The target was a Knr4/Smi1-like domain-containing protein from bacteria.

Target sequence: MQKINEIIVEIERDKECMVQKLPIPNKNVPLGLPDDLEFYLENYHSIVFFPEAPYSIKIVGLTEFERANKVLIGEENKEDISHNWFLIADDSNSQYITIDLSKDRWGYCYDSFWDRYGVVGEQAIIAKSFTELLERIYACKGQQWYWLQEDFISYGDAYDAI

Starting minibinder sequence: GKKLTQEELIEIINIMKPILAEYKKLRLELRKLERKGDPKDKEKIEEIKKEIEFLLEQNAKLKEEALAGVDKLEFYSAFGQ

This is the structural model for those sequences.
Amino acid sequence: MQKINEIIVEIERDKECMVQKLPIPNKNVPLGLPDDLEFYLENYHSIVFFPEAPYSIKIVGLTEFERANKVLIGEENKEDISHNWFLIADDSNSQYITIDLSKDRWGYCYDSFWDRYGVVGEQAIIAKSFTELLERIYACKGQQWYWLQEDFISYGDAYDAI
Amino acid sequence: GKKLTQEELIEIINIMKPILAEYKKLRLELRKLERKGDPKDKEKIEEIKKEIEFLLEQNAKLKEEALAGVDKLEFYSAFGQ
């Protein structure tokens, strides 16, 4: 697995992707983030993977980085583990990716498509870090997202017992 | 299997959306009641669980029908419309 800066540079060099860097580092990034996510949010506004391809997806910046339940359900649910899930990607067509900021699954990323979000047993763990997520999305080269492919094997479900 | 038209796919999606919205409301209510732990809520909790099971079964059948008739790109793209 590459380091976060190396993968973002690789994506930026690919003319089929759009990386928007901030002119100066953002000092308002929340505390308690994994180092790779913090680095991204401090230095970048967005990444759009393959905007001209069938399976384009956008990595959001700090202004769109918010609790998933507020956006996907319209209210918070502090009683559920999904309270700790934050929006990190969307395709503008109800495909969302969330990142977990809980201690137990810090940095885990989930397939949070609208038809399955919040359904126990359908919250596939698709990456164990933000860096892994970027690497695997980039490797798809704008074709079918890796979590939808026939041979995809998740790391488990967000609701599995620890 | 028989391929669906775009109109047929959108009709299935439009039936799925309110089912998923109701599921999400009931899931939220269920979690609140379970965390509260009041024995007086036991029957209500079981009623909500049964309703959730029914909604998820309906959604699964609709999703299976849609995905048998279109490819995944078409399905995911139609959901945002």

All structures and binding effects described here were predicted by computation rather than measured in the laboratory.

## Trial 1: K63H

Histidine replaced binder K63, in helix 2, which formed a salt bridge with target D115 but lay near the like-charged target R116. According to the model, K63H likely diminished binding greatly. The variant could not be placed reliably, perhaps because a short, mostly neutral histidine could not sustain the salt bridge. The starting design remained the incumbent.

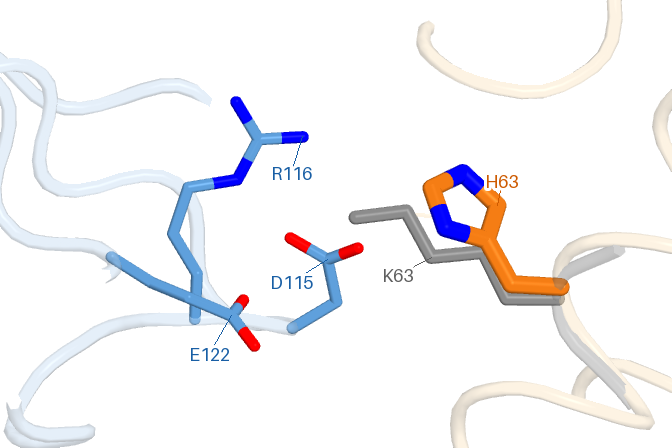
K63H overlaid on the incumbent's pose, with the old side chain in gray, the new one in orange and target D115, R116 and E122 in blue. Throughout, dashed lines are the polar contacts of just the one model drawn; the description keeps to bonds found in a majority of the models.

## Trial 2: K63R

The same lysine, paired with target D115, was changed to arginine. When K63R was tried, predicted binding rose sharply, and the variant became the incumbent. R63 kept the salt bridge, formed another with target E122 and hydrogen-bonded to the D115 backbone. Its long reach and broad guanidinium group probably let it engage both acids at once.

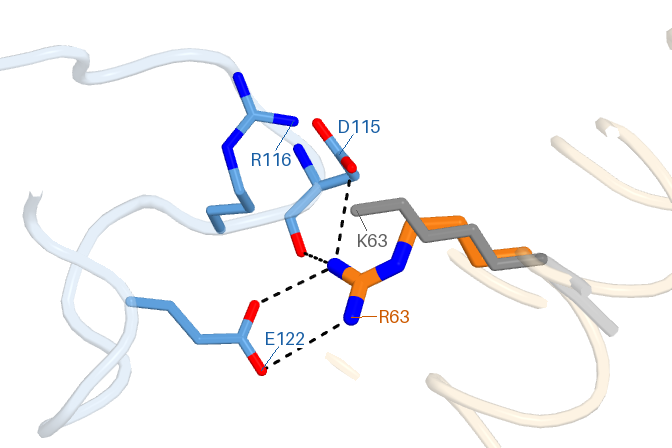
K63R beside target D115, R116 and E122.

## Trial 3: R63Y

Binder R63, which bridged target D115 and E122, was exchanged for tyrosine. R63Y was evaluated for its effect on binding, and the prediction was strongly unfavorable. No dependable complex emerged, consistent with a need for positive charge beside these acids, and arginine was retained.

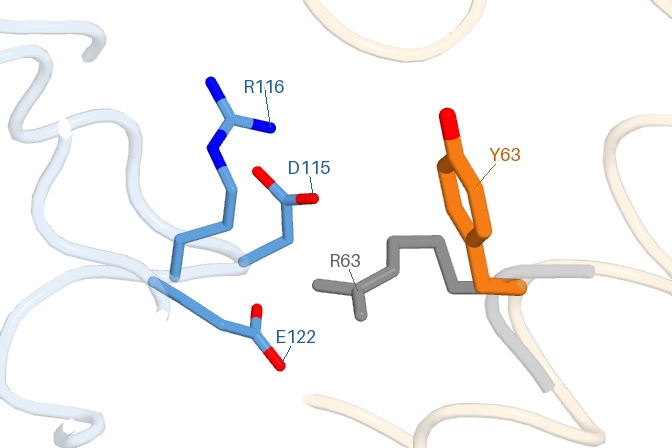
R63Y overlaid on the incumbent's pose, with target D115, R116 and E122.

## Trial 4: L73V

Valine replaced binder L73, a helix 3 residue resting against target P54 and Y55. The modeled complex suggested that L73V loosened binding considerably relative to the incumbent. V73 still touched Y55 and kept a backbone hydrogen bond to it, but lost P54, apparently being too short to span both rings.

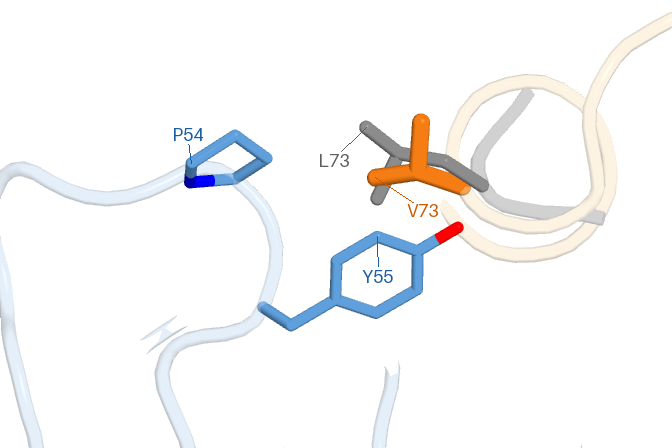
L73V beside target P54 and Y55.

## Trial 5: F75Y

Binder F75, in helix 3, lay against target W114 and D115 and was changed to tyrosine. Swapped into the incumbent, F75Y did not appreciably alter predicted binding and was not kept. Y75 contacted target F113 and hydrogen-bonded to D115, while binder R63 lost its packing against D115. Gains and losses may have cancelled.

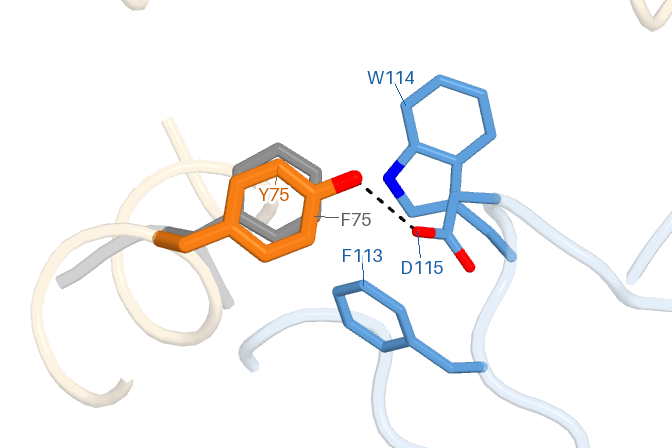
F75Y beside target F113, W114 and D115.

## Trial 6: L73A

Binder L73, which covered target P54 and Y55, was shortened to alanine. Judging from the model, L73A likely weakened binding substantially. As with valine, the Y55 contacts survived and the P54 contact disappeared, again suggesting that leucine's reach mattered. Binder Y76 also lost a hydrogen bond to target D115.

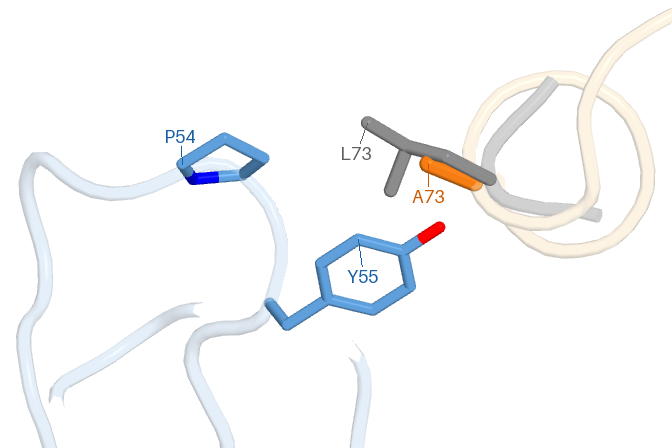
L73A beside target P54 and Y55.

## Trial 7: Y76H

Histidine replaced binder Y76, in helix 3, which nestled among target Q95, F113, W114, D115 and L148 and hydrogen-bonded to D115 and R116. With Y76H in place, binding dropped steeply in the model. The binder's position became uncertain; the smaller ring presumably could not both fill this site and reach its polar partners.

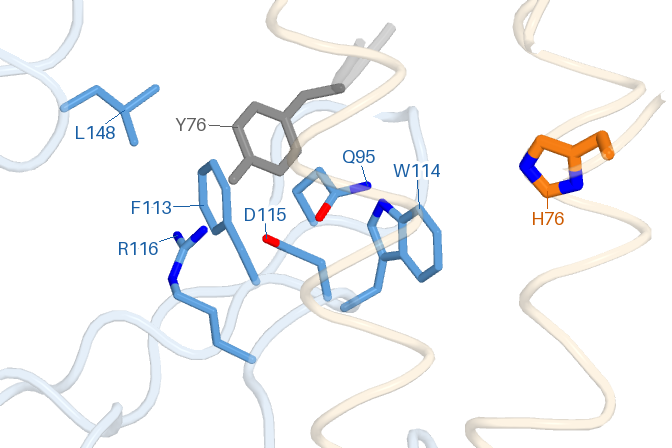
Y76H overlaid on the incumbent's pose, with target Q95, F113, W114, D115, R116 and L148.

## Trial 8: K32M

Binder K32, in helix 1, only grazed target E79 and was changed to methionine. On evaluation, the computed effect of K32M on binding was unfavorable. M32 stayed at the margin of E79, while binder R27 lost its hydrogen bond and packing with target Y159. Removing a positive charge near an acidic loop may have contributed, although the local contact did not explain the result.

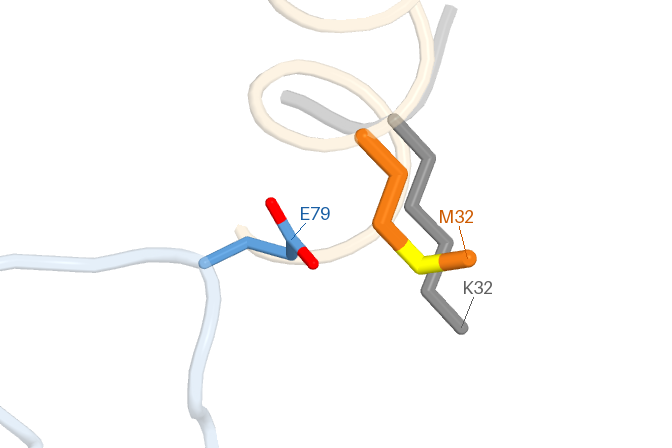
K32M beside target E79.

## Trial 9: K17R

Arginine replaced binder K17, which leaned on target W114 from helix 1. The modeled complex indicated that K17R made binding looser than in the incumbent. R17 merely brushed W114, suggesting that lysine fitted the indole better despite the shared charge. Elsewhere, binder Y23 gained a hydrogen bond to the target V120 backbone, but binder R27 and R35 lost contacts with target Y159 and E79, respectively.

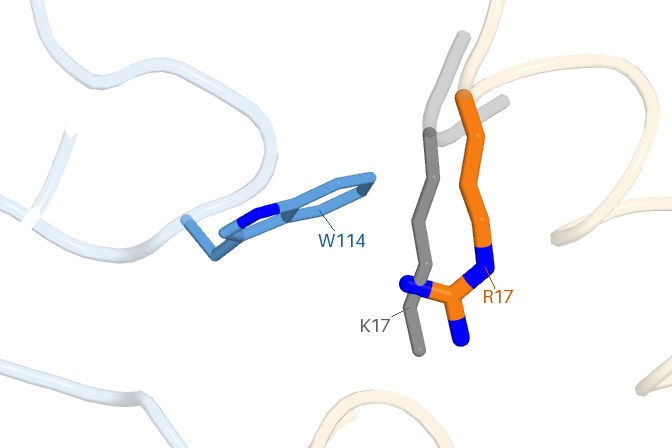
K17R beside target W114.

## Trial 10: L20I

Binder L20, in helix 1, sat against target W114 and D115 and was changed to isoleucine. Introduced into the incumbent, L20I severely impaired predicted binding. No reliable arrangement was obtained. Because the two residues are isomers, shape was the likely cause, with branching nearer the backbone perhaps disturbing the fit.

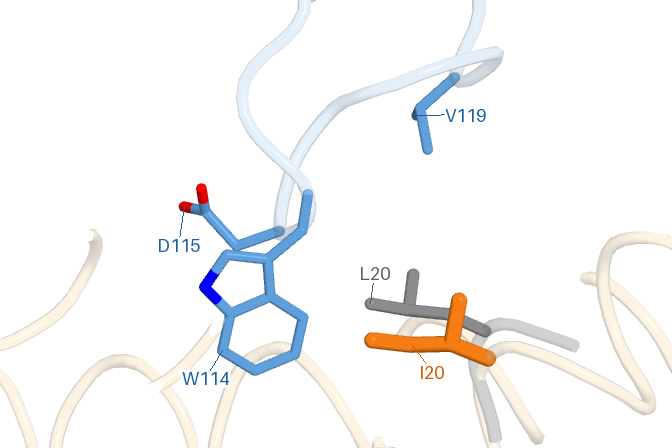
L20I overlaid on the incumbent's pose, with target W114, D115 and V119.

## Trial 11: M16R

Arginine replaced binder M16, another helix 1 residue touching target W114. By the model's account, M16R likely reduced binding greatly. The complex was too uncertain to assign contacts, but a bulky charged group was plausibly ill suited to the nonpolar packing around the indole.

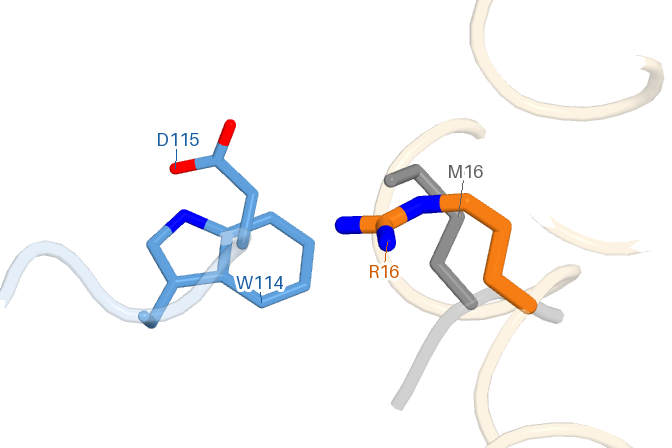
M16R overlaid on the incumbent's pose, with target W114 and D115.

## Trial 12: Y23L

Leucine replaced binder Y23, in helix 1, which lay across target G118 and V119 and hydrogen-bonded to the G118 backbone. When Y23L was tried, modeled binding fell sharply. The binder found no well-defined placement, probably because leucine, though hydrophobic, offered neither a flat ring nor a hydroxyl.

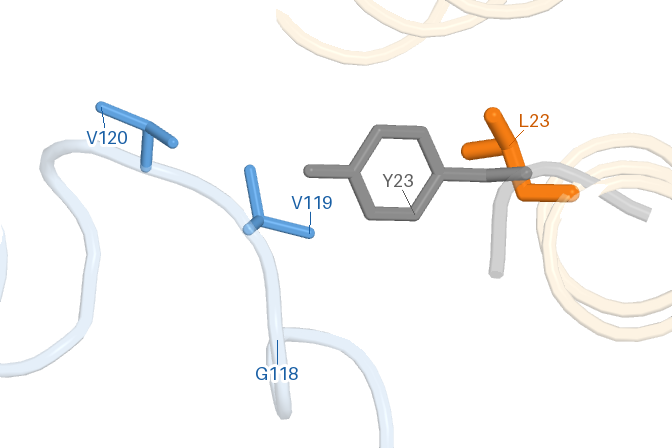
Y23L with target G118, V119 and V120.

## Trial 13: R35A

Binder R35, in helix 1, touched target E79 and was trimmed to alanine. R35A was assessed for its effect on binding, and the prediction was favorable; it joined K63R in the incumbent. A35 still touched E79, so the contacts did not explain the gain. The arginine had formed no salt bridge, and a compact, helix-favoring residue may have served better.

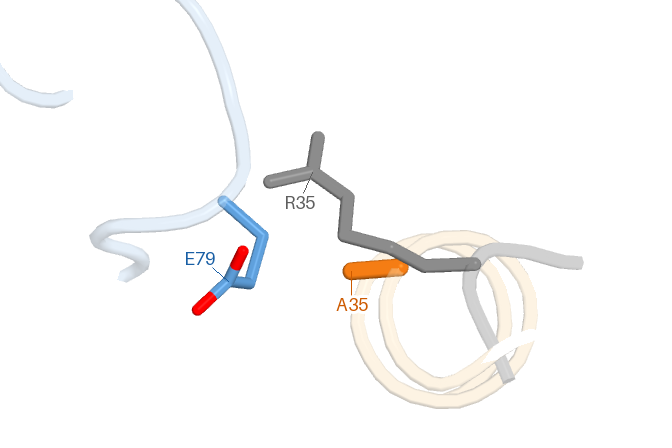
R35A beside target E79.

## Trial 14: K24H

Histidine replaced binder K24, which met target I73 from helix 1. The modeled complex suggested that K24H tightened binding relative to the incumbent, and the substitution was carried forward. H24 contacted both I73 and target Y117, its ring probably suiting these aliphatic and aromatic neighbors. Binder R31 also gained packing against target N77 and E79, although binder Y76 lost its hydrogen bond to target D115.

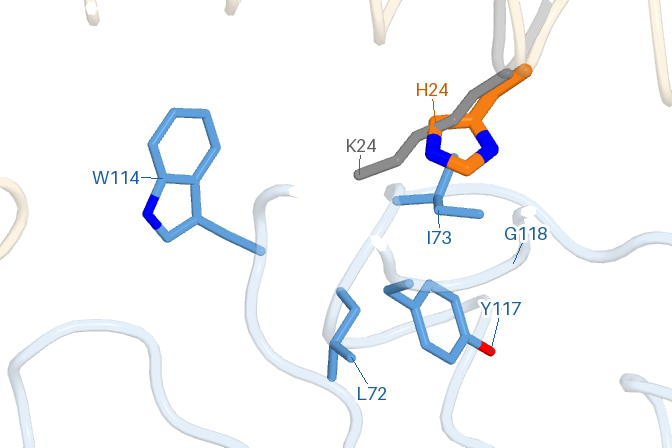
K24H among target L72, I73, W114, Y117 and G118.

## Trial 15: Y23N

Binder Y23, the partner of target G118 and V119, was changed to asparagine. Placed in the incumbent, Y23N greatly impaired computed binding. N23 made no persistent contact with the target, and binder I13 and M16 lost their contacts with target W114. Together with Y23L, this suggested that neither polarity nor hydrophobicity alone could replace tyrosine.

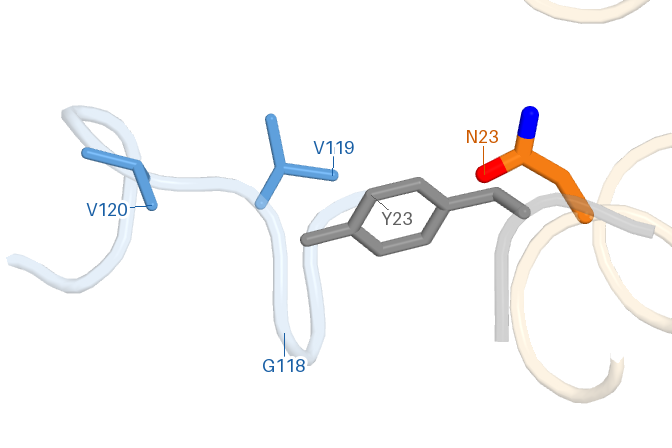
Y23N with target G118, V119 and V120.

## Trial 16: K72P

Proline replaced binder K72, in helix 3, which hydrogen-bonded to the backbone of target L148. According to the model, K72P likely had little effect on binding, and it was not adopted. P72 lost that bond and only skimmed target Q144, implying that the bond contributed little.

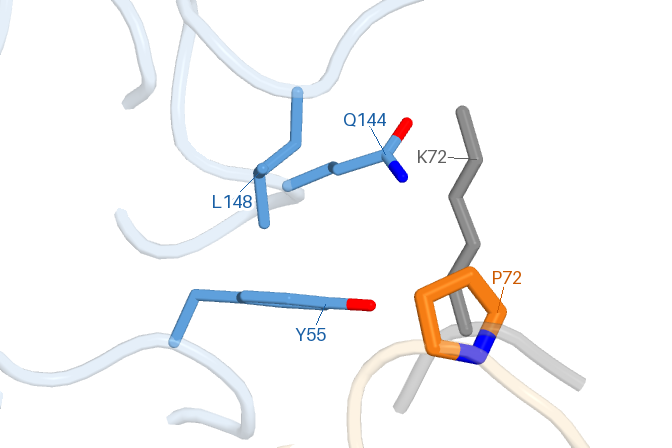
K72P with target Y55, Q144 and L148.

## The resulting design

The best design carried K24H, R35A and K63R and was predicted to bind far better than the starting one.

Final sequence: GKKLTQEELIEIINIMKPILAEYHKLRLELRKLEAKGDPKDKEKIEEIKKEIEFLLEQNAKLREEALAGVDKLEFYSAFGQ

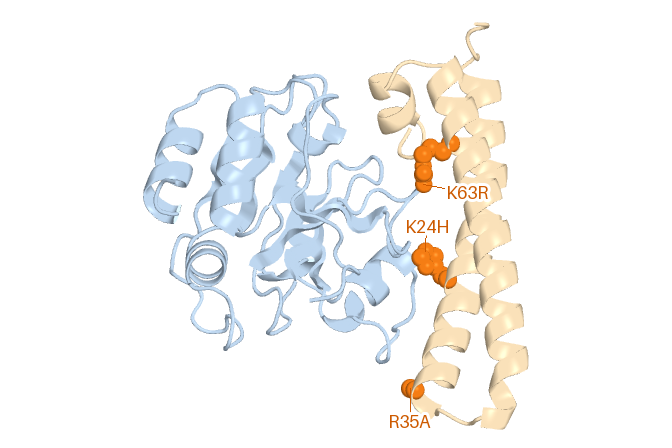
The final complex, with the target in pale blue, the binder in pale orange and the side chains from K24H, R35A and K63R as orange spheres.

The predictions favored a binder that surrounded the target loop from F113 to V119. On binder helix 1, this meant nonpolar M16 and L20, along with K17, by target W114; tyrosine at 23 against target G118 and V119; and histidine at 24 against target I73 and Y117. Helix 2 was best served by arginine at 63, pairing with target D115 and E122. Helix 3 called for leucine at 73, spanning target P54 and Y55, and tyrosine at 76, reaching target F113, R116 and L148.

Near the target's acidic E79 and D80, binder R27 and R31 formed salt bridges but were never varied, while lysine was preferred at binder position 32 and alanine at 35. Binder positions 72 and 75 tolerated the substitutions tried. The predictions argued against smaller side chains at binder positions 23, 73 and 76, β-branching at 20, arginine at 16 or 17, and loss of the positive charge at 63.